Target, a putative restriction endonuclease domain-containing protein from Cyanophyceae: MIIGNQTMTTTQVQKLTFDNFLEQCPETGIYEFVKGEIVEVRATRNHDDVANLLLFCFNDEIRRLNLNLVVTNTAVIKTVTKDGLEQGRNPDVSVIDRTIWRSNRSDYNALEVPIQLAVEVTSTNWEDDYVDKLEEYQRLGISEYWIVDYLAIASRAYLGNPKIPTIFVYCLDEKSQYQKTQFRGTDRIISPTFSELSLTAEQVLNA

Starting nanobody, numbered sequentially rather than by an antibody scheme: EVQLVESGGGLVQAGGSLRLSCVASGITKGMPTNAWYRQPPGNERDWVATITPEREVYADSVKGRFTVSRDNAKNTLYLQMNSLEPEDTATYYCWDWKGIIWGQGTLVTVSS

Predicted complex (target, then binder):
Amino acid sequence: MIIGNQTMTTTQVQKLTFDNFLEQCPETGIYEFVKGEIVEVRATRNHDDVANLLLFCFNDEIRRLNLNLVVTNTAVIKTVTKDGLEQGRNPDVSVIDRTIWRSNRSDYNALEVPIQLAVEVTSTNWEDDYVDKLEEYQRLGISEYWIVDYLAIASRAYLGNPKIPTIFVYCLDEKSQYQKTQFRGTDRIISPTFSELSLTAEQVLNA
Amino acid sequence: EVQLVESGGGLVQAGGSLRLSCVASGITKGMPTNAWYRQPPGNERDWVATITPEREVYADSVKGRFTVSRDNAKNTLYLQMNSLEPEDTATYYCWDWKGIIWGQGTLVTVSS
């Protein structure tokens, strides 16, 4: 058997594919696949307090009403940009049809179908939540999308004047276009997915 | 009130084909239905296929044999089932998660 150093012939370098991402994703940490690259997701403790509050509140509703849903923070969702580029997004909270979730349990939790509800809690890269992810989630057909801007970090174009912490809820209409509502302060949050949810905006924003 | 009506089921020999339809009527918000499910006799409900604006996604057990499609103008979801096997015997449902409702289902029986 001949084992030697093989000089690589110069070939055209290509970005990773979505399947390459799934195969090569590190075993520890949380990662997304963005524009052909594996990107590590890191969050502050404050960010996680907000996301975890929602995860627990949603799970309590699911159990209380015996809904056919699961909630997780580790689901990777395959999305596509308008230019056809495949992405791997990991929403801070994902609410998923339980039957779909259980149908391919040996996968690395990658989903190619729309989930019922996605939550993004803002960070310094807030533009991604308001622009790119919103477009990708709308295109995929995710029925309900939350942007939780607890930092009031987005520009005045989104938050108005003065800027205050806000929860935006986007719901698909009959033409598959997001219609936005917003909740602030003592407003009770209205969620079509969780129609009996008893949760105010400030309870989430001040978690 | 939203109603989901599945049709097109029946008795068919293995290797045969059927086309199922699901018509949504009444007031619906967002996408009324985009997925097929089935419940084999005595078993839990399984997911079969989903259609989105960009893609069709199938359970491994039906890939290459079933095709999901949608006519948005008629508010109708279709499932073309080819090369049917006895294991495909089930009541087939469409579902509207926003209303948390199931249709009555349509029975497909595949004889060997």

Every structure and every effect on binding described here comes from computation, not from experiment.

## Mutant 1

The edits are p.Gly30Leu + p.Thr50Asn + p.Pro53Arg. In the starting design, which serves as the baseline, CDR1 Gly30 grazes target Glu174. In CDR2, Thr50 rests on target Val113 and Pro53 brushes target Arg139 and Leu140.

The combination is expected to reduce affinity and is dropped. No reliable pose emerges. A more polar asparagine may suit the target's valine poorly, but the effects of the edits cannot be separated.

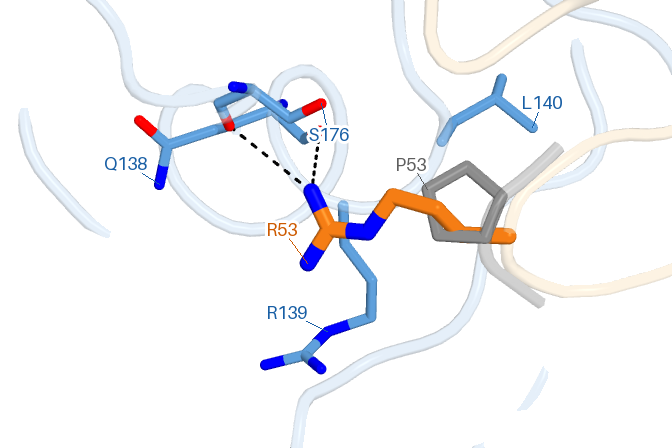
Binder p.Pro53Arg, with the old side chain gray, the new one orange, and target Gln138, Arg139, Leu140 and Ser176 blue. Each close-up shows one of several predicted models, with close polar atoms joined by dashes; the description keeps to bonds found in a majority of the models.

## Mutant 2

This mutant carries p.Glu54Ala + p.Arg55Ser + p.Trp97Leu. CDR2 Glu54 lies against target Val80 and Arg139. Its neighbor Arg55 hydrogen-bonds to the target's Glu112 backbone and touches the like-charged target Lys78. CDR3 Trp97 hydrogen-bonds to target Gln116 and also contacts target Ser143 and Thr193.

By the model, the mutant is far less likely to bind, so the baseline stays. Its placement is uncertain, but each side chain shrinks, probably giving up both packing and hydrogen bonds.

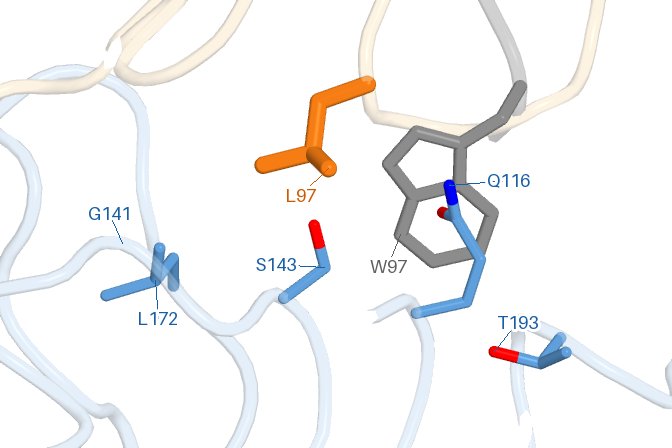
Binder p.Trp97Leu, overlaid on the baseline pose, with target Gln116, Ser143 and Thr193.

## Mutant 3

Here p.Glu54Ala + p.Trp97Leu appear with binder Arg55 intact. They replace the glutamate beside target Val80 and Arg139 and the tryptophan bonded to target Gln116.

The pair is expected to reduce affinity sharply and is discarded. The model finds no convincing pose. Keeping Arg55 evidently cannot make up for these edits, perhaps because leucine has neither the broad face nor the hydrogen-bond donor of an indole, and alanine has little reach.

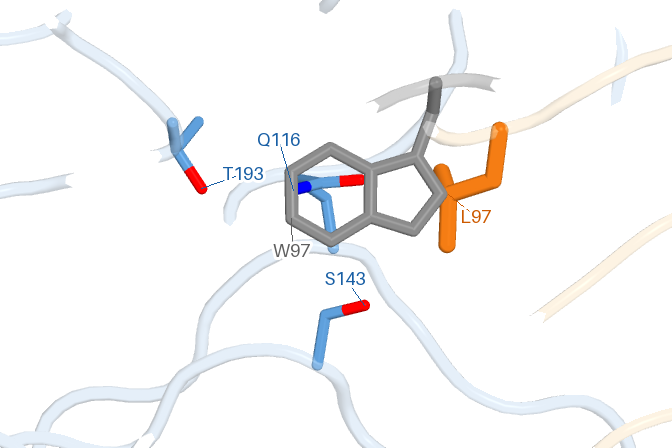
Binder p.Trp97Leu with target Gln116, Ser143 and Thr193.

## Mutant 4

Both edits in p.Thr52Ile + p.Arg55Pro fall in CDR2, where Thr52 sits against target Pro114 and Arg55 bonds to the backbone of target Glu112.

Binding becomes much less likely in the model, and the baseline stands. The new contacts cannot be assigned. Proline donates no hydrogen bond and may distort a turn that already contains binder Pro53, though the bulkier isoleucine could also contribute.

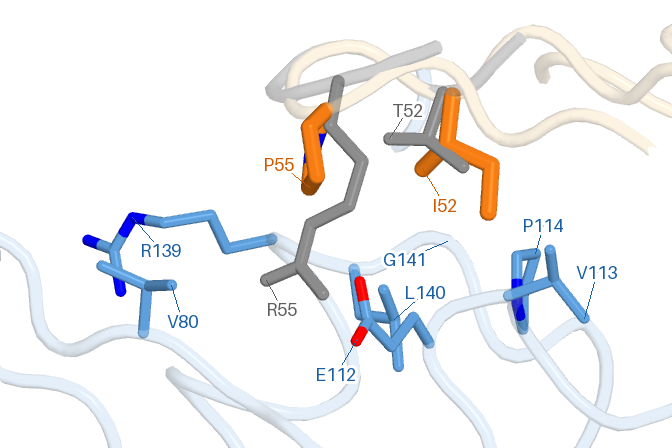
Binder p.Thr52Ile + p.Arg55Pro, overlaid on the baseline pose, with target Glu112, Pro114 and Leu140.

## Mutant 5

CDR2 receives p.Glu54Tyr + p.Arg55Gly + p.Val57Tyr. On the target, the old glutamate touches Val80 and Arg139, the arginine Lys78 and Glu112, and the valine Glu112 and Val113.

These edits are expected to reduce affinity greatly, and none is kept. With no dependable pose, the cause is open: large rings and a flexible glycine could together reshape the loop.

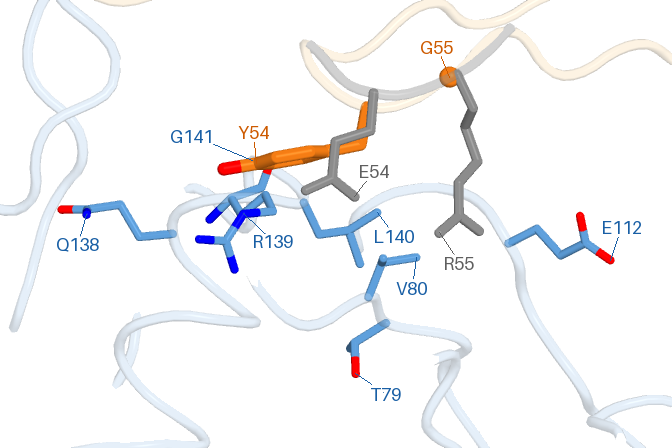
Binder p.Glu54Tyr + p.Arg55Gly, overlaid on the baseline pose, with target Val80, Glu112 and Arg139.

## Mutant 6

The single edit p.Pro32Val changes a CDR1 residue that has no consistent contact with the target.

The model rates this mutant far less likely to bind, and it is set aside. It has no settled pose, and contacts do not explain the loss. Proline restricts the backbone, so its removal may alter the shape of CDR1.

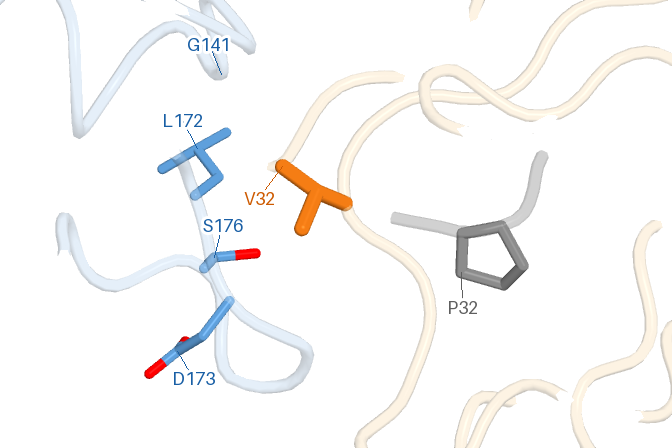
Binder p.Pro32Val, overlaid on the baseline pose, with target Gly141, Leu172, Asp173 and Ser176.

## Mutant 7

On its own, p.Glu54Ala trims the CDR2 side chain that lies against target Val80 and Arg139.

This is expected to reduce affinity strongly, so Glu54 stays. Although the pose is unresolved, the loss may reflect both lost packing and the removal of a negative charge near the target's arginine. This edit could account for mutants 2 and 3, leaving the cost of p.Trp97Leu unknown.

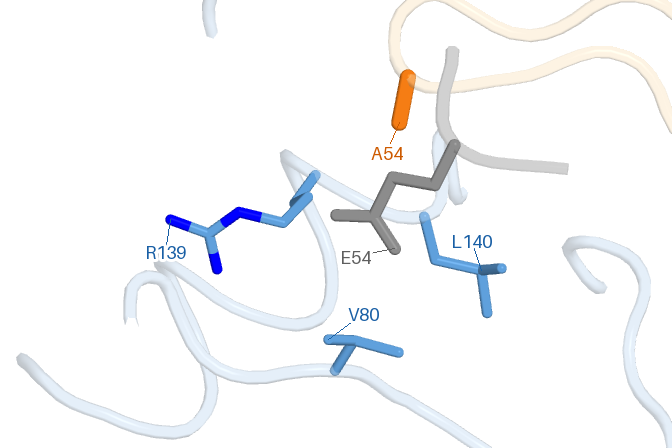
Binder p.Glu54Ala with target Val80, Arg139 and Leu140.

## Mutant 8

With p.Thr50Phe, an aromatic ring replaces the small CDR2 side chain resting on target Val113.

The mutant is less likely to bind, by the model, and is not retained. It cannot be placed with confidence. Phenylalanine suits a valine partner chemically, so the difficulty may be a lack of room or the loss of threonine's particular shape.

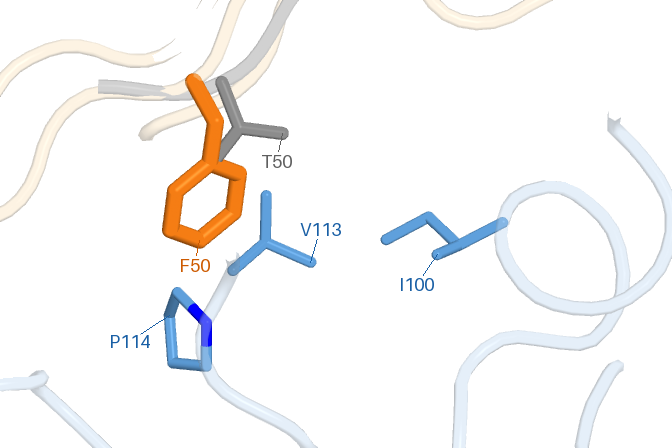
Binder p.Thr50Phe with target Ile100, Val113 and Pro114.

## Mutant 9

The pair p.Gly30Lys + p.Pro53Leu alters marginal contacts, those of binder Gly30 with target Glu174 and of binder Pro53 with target Arg139 and Leu140.

Predicted affinity is essentially unchanged, and the baseline remains. Lys30 only grazes target Glu174 despite their opposite charges, and Leu53 skims target Arg139 and Ser176. Elsewhere, binder Thr33 gains target Pro114 while binder Arg55 leaves target Lys78. Both edited positions seem too peripheral for these side chains to add much.

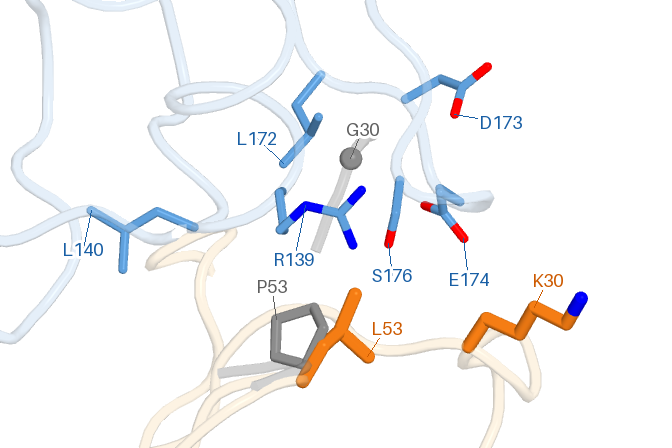
Binder p.Gly30Lys + p.Pro53Leu with target Arg139, Leu140, Glu174 and Ser176.

## Mutant 10

In p.Thr52Asp + p.Arg55Tyr, CDR2 exchanges the threonine on target Pro114 and the arginine bonded to the backbone of target Glu112.

A large reduction in affinity is expected, and neither edit is kept. No trustworthy pose is available. Placing a charged aspartate against a nonpolar proline ring could be costly, as could losing the arginine's hydrogen bond.

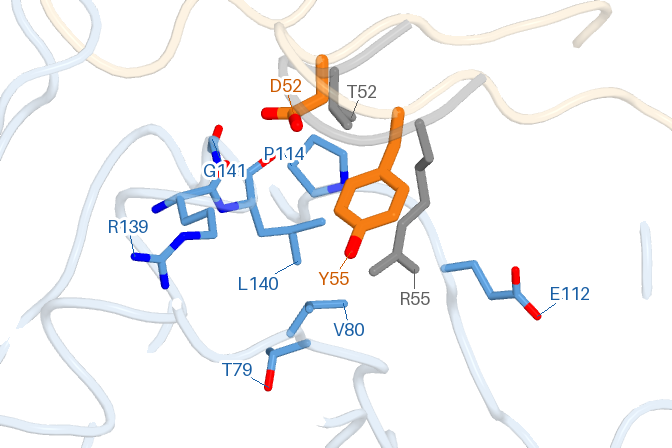
Binder p.Thr52Asp + p.Arg55Tyr, overlaid on the baseline pose, with target Glu112, Pro114 and Leu140.

## Mutant 11

The edits p.Pro32Val + p.Thr33Val change adjacent CDR1 residues, neither of which touches the target steadily.

By the model, this mutant is far more likely to bind, and it becomes the baseline. Val32 meets target Glu174, and Val33 settles against target Pro114 and Gly141. Binder Trp47 gains target Val113, binder Arg55 moves from target Lys78 to Leu140, and binder Trp97 loses target Ser143.

Since p.Pro32Val alone does badly, p.Thr33Val makes the difference in this background, although it is never tried alone. Swapping its hydroxyl for a methyl plausibly helps CDR1 lie against a nonpolar patch.

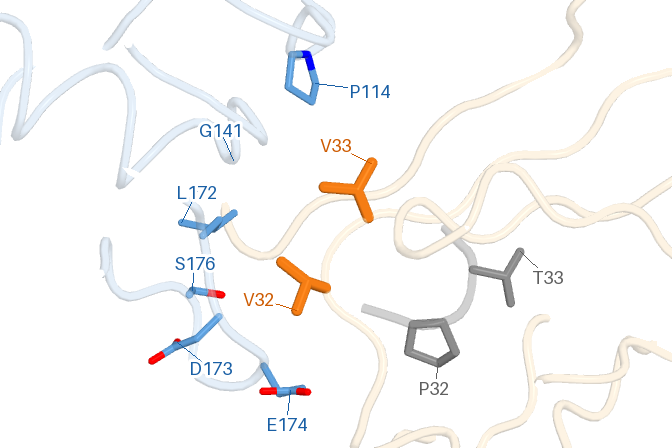
Binder p.Pro32Val + p.Thr33Val, with the earlier binder overlaid on the mutant's pose, beside target Pro114, Gly141 and Glu174.

## Mutant 12

Next come p.Val57Leu + p.Trp97Phe. In the current baseline, CDR2 Val57 touches target Glu112 and Val113, while CDR3 Trp97 lies against target Leu172 and Asp173.

Though conservative, the edits are expected to reduce affinity markedly and are dropped. The pose is uncertain. Phenylalanine may fill the tryptophan's space poorly, but an effect of leucine's different branching cannot be excluded.

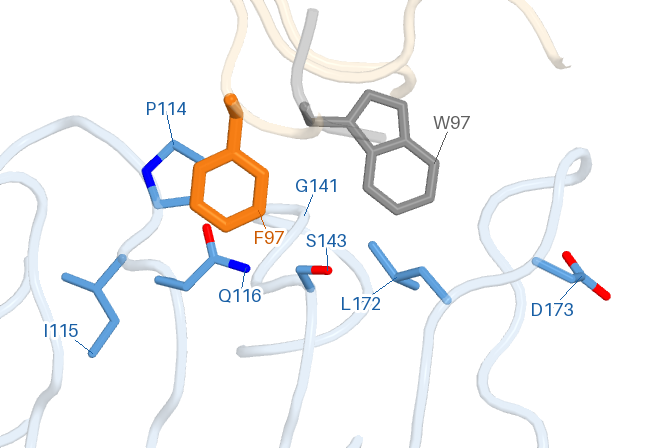
Binder p.Trp97Phe with target Gln116, Ser143, Leu172 and Asp173.

## Mutant 13

The edit p.Glu54Met puts an uncharged side chain of similar length where the binder's glutamate meets target Val80 and Arg139.

The model makes binding far less likely, and Glu54 is retained. No clear pose results. Because alanine and methionine both do poorly here, the carboxylate probably matters more than length alone.

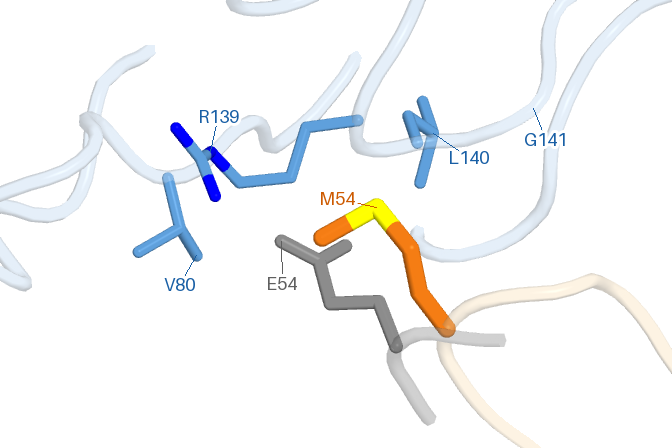
Binder p.Glu54Met with target Val80, Arg139, Leu140 and Gly141.

## Mutant 14

With p.Thr50Ser, the CDR2 residue on target Val113 keeps its hydroxyl and loses a methyl group.

This small edit is expected to reduce affinity substantially, so the baseline holds. The new contacts are unknown. Given that phenylalanine is also disfavored, the site seems to need a compact, branched side chain, whose methyl may supply packing or steady the strand.

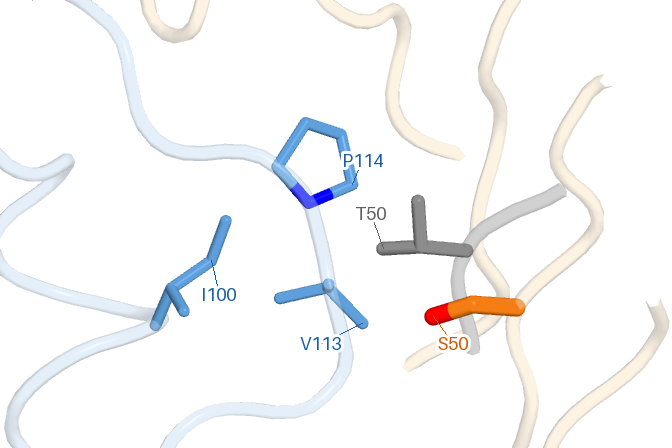
Binder p.Thr50Ser with target Ile100, Val113 and Pro114.

## Mutant 15

This mutant combines p.Pro53Arg + p.Glu54Met + p.Val57Ala in CDR2. On the target, the old proline skims Ser176, the glutamate contacts Val80 and Arg139, and the valine contacts Glu112 and Val113.

It is much less likely to bind, according to the model, and is discarded. There is no reliable pose to inspect. Losing Glu54 may be explanation enough, as in mutant 13, so little can be inferred about the other edits.

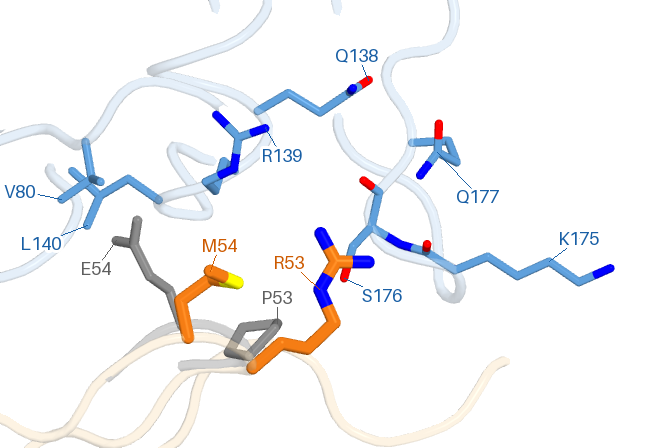
Binder p.Pro53Arg + p.Glu54Met, overlaid on the baseline pose, with target Val80, Arg139 and Ser176.

## Mutant 16

The lone edit p.Val57Phe enlarges the CDR2 side chain lying against target Glu112 and Val113.

It is expected to enhance affinity and joins the baseline. Phe57 keeps those partners and also reaches target Pro114 and Leu140, suggesting that the ring covers a hydrophobic patch too wide for valine.

The pose shifts as well. Binder Val32, Tyr37 and Thr52 gain packing against target Asp173, Asp97 and Gly141, respectively. Binder Lys29 leaves target Glu174, and binder Val33 leaves target Pro114 and Gly141.

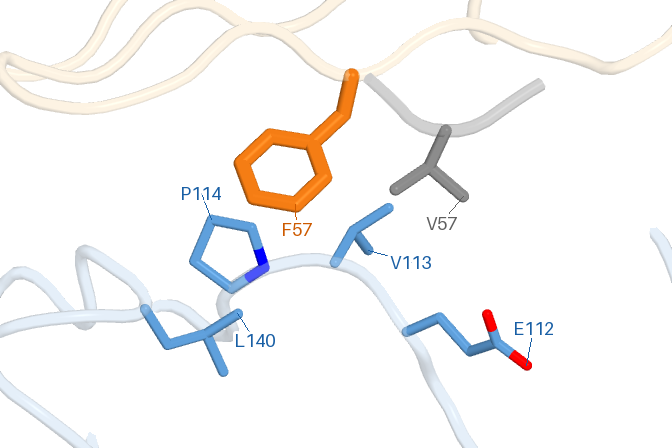
Binder p.Val57Phe with target Glu112, Val113, Pro114 and Leu140.

## Mutant 17

The edits are p.Arg55Leu + p.Lys98Arg + p.Ile100Met. By now, binder Arg55 only brushes target Arg139 and Leu140. In CDR3, Lys98 grazes target Pro192 and Ile100 grazes target Thr193.

The model finds this mutant more likely to bind, and all three edits are carried forward. Leu55 nestles against target Leu140, Met100 reaches target Leu67 and Thr193, and Arg98 has no lasting contact. Added nonpolar packing from the leucine and methionine is a plausible cause, but no edit is isolated.

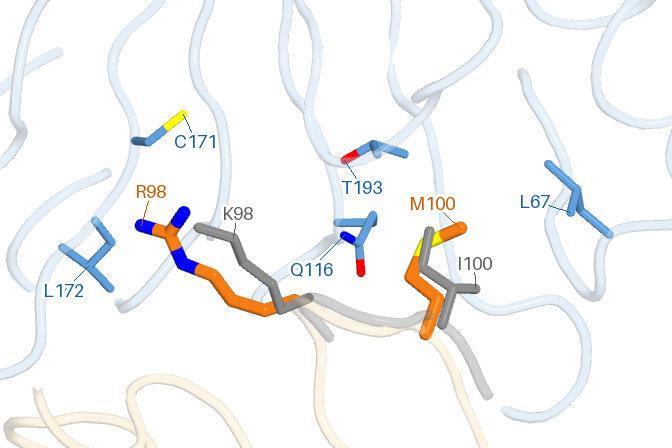
Binder p.Lys98Arg + p.Ile100Met with target Leu67, Gln116, Leu172 and Thr193.

## Mutant 18

In p.Trp97Gln, a smaller polar side chain replaces the CDR3 ring that now rests on target Ser143 and Pro192.

The edit is expected to reduce affinity, so Trp97 stays. Gln97 touches and hydrogen-bonds to target Ser143, bonds to the backbone of target Gly141, and uses its own backbone to bond to target Gln116. Binder Val32 trades target Leu172 and Asp173 for Ser176, binder Thr52 trades target Gly141 for Pro114, and binder Val33 regains target Gly141. The new hydrogen bonds may largely replace bonds to water, returning less than a buried indole does.

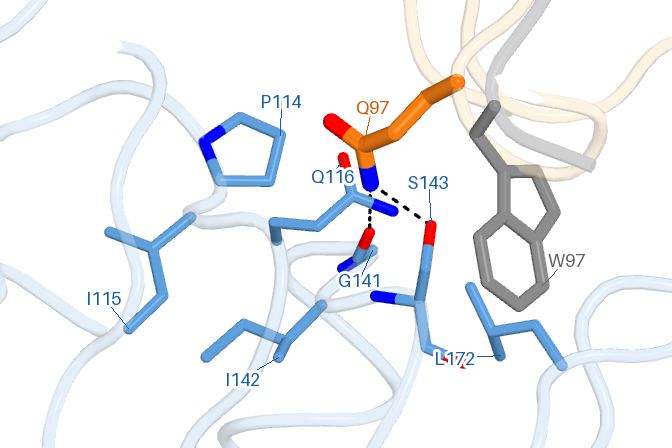
Binder p.Trp97Gln with target Pro114, Gln116, Gly141 and Ser143.

## The resulting design

The best design overall is mutant 17, which carries p.Pro32Val + p.Thr33Val + p.Arg55Leu + p.Val57Phe + p.Lys98Arg + p.Ile100Met. By the model, it is far more likely to bind than the starting nanobody, and its interface is predicted with confidence.

Its sequence: EVQLVESGGGLVQAGGSLRLSCVASGITKGMVVNAWYRQPPGNERDWVATITPELEFYADSVKGRFTVSRDNAKNTLYLQMNSLEPEDTATYYCWDWRGMIWGQGTLVTVSS

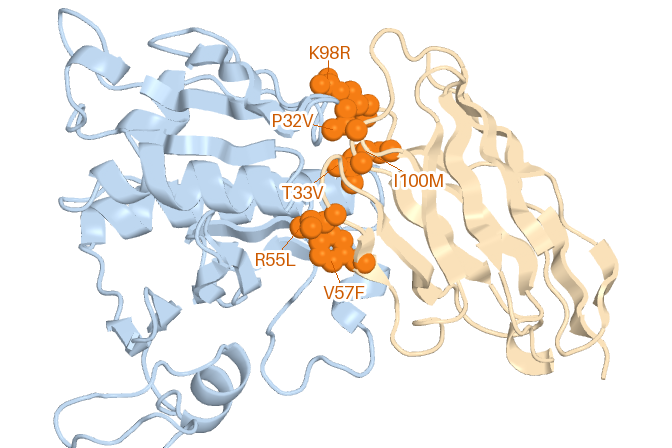
The whole final complex, with the target pale blue, the binder pale orange and side chains that differ from the start as orange spheres.

## What the target wants from a binder

The predictions favor nonpolar coverage of target Val113, Pro114 and Leu140, provided by an aromatic ring at binder position 57 alongside Leu55 and framework Trp47. In CDR1 they favor the valine pair, with Val32 along target Leu172 to Glu174. In CDR3 they favor the large ring of Trp97 on target Ser143 and Pro192, accompanied by a flexible, nonpolar Met100 on target Leu67 and Thr193.

Polar contacts complete the modelled interface. Binder Glu54 ends up hydrogen-bonded to target Ser176, and every mutant lacking it fares far worse. Framework Tyr37 hydrogen-bonds to target Asp97 and framework Asp60 forms a salt bridge with target Arg105, though no edit tests either.

In the backgrounds tried, the predictions argue against removing the binder's carboxylate at 54, shrinking or enlarging Thr50, exchanging the Trp97 ring for glutamine's hydrogen bonds, and introducing Val32 without Val33.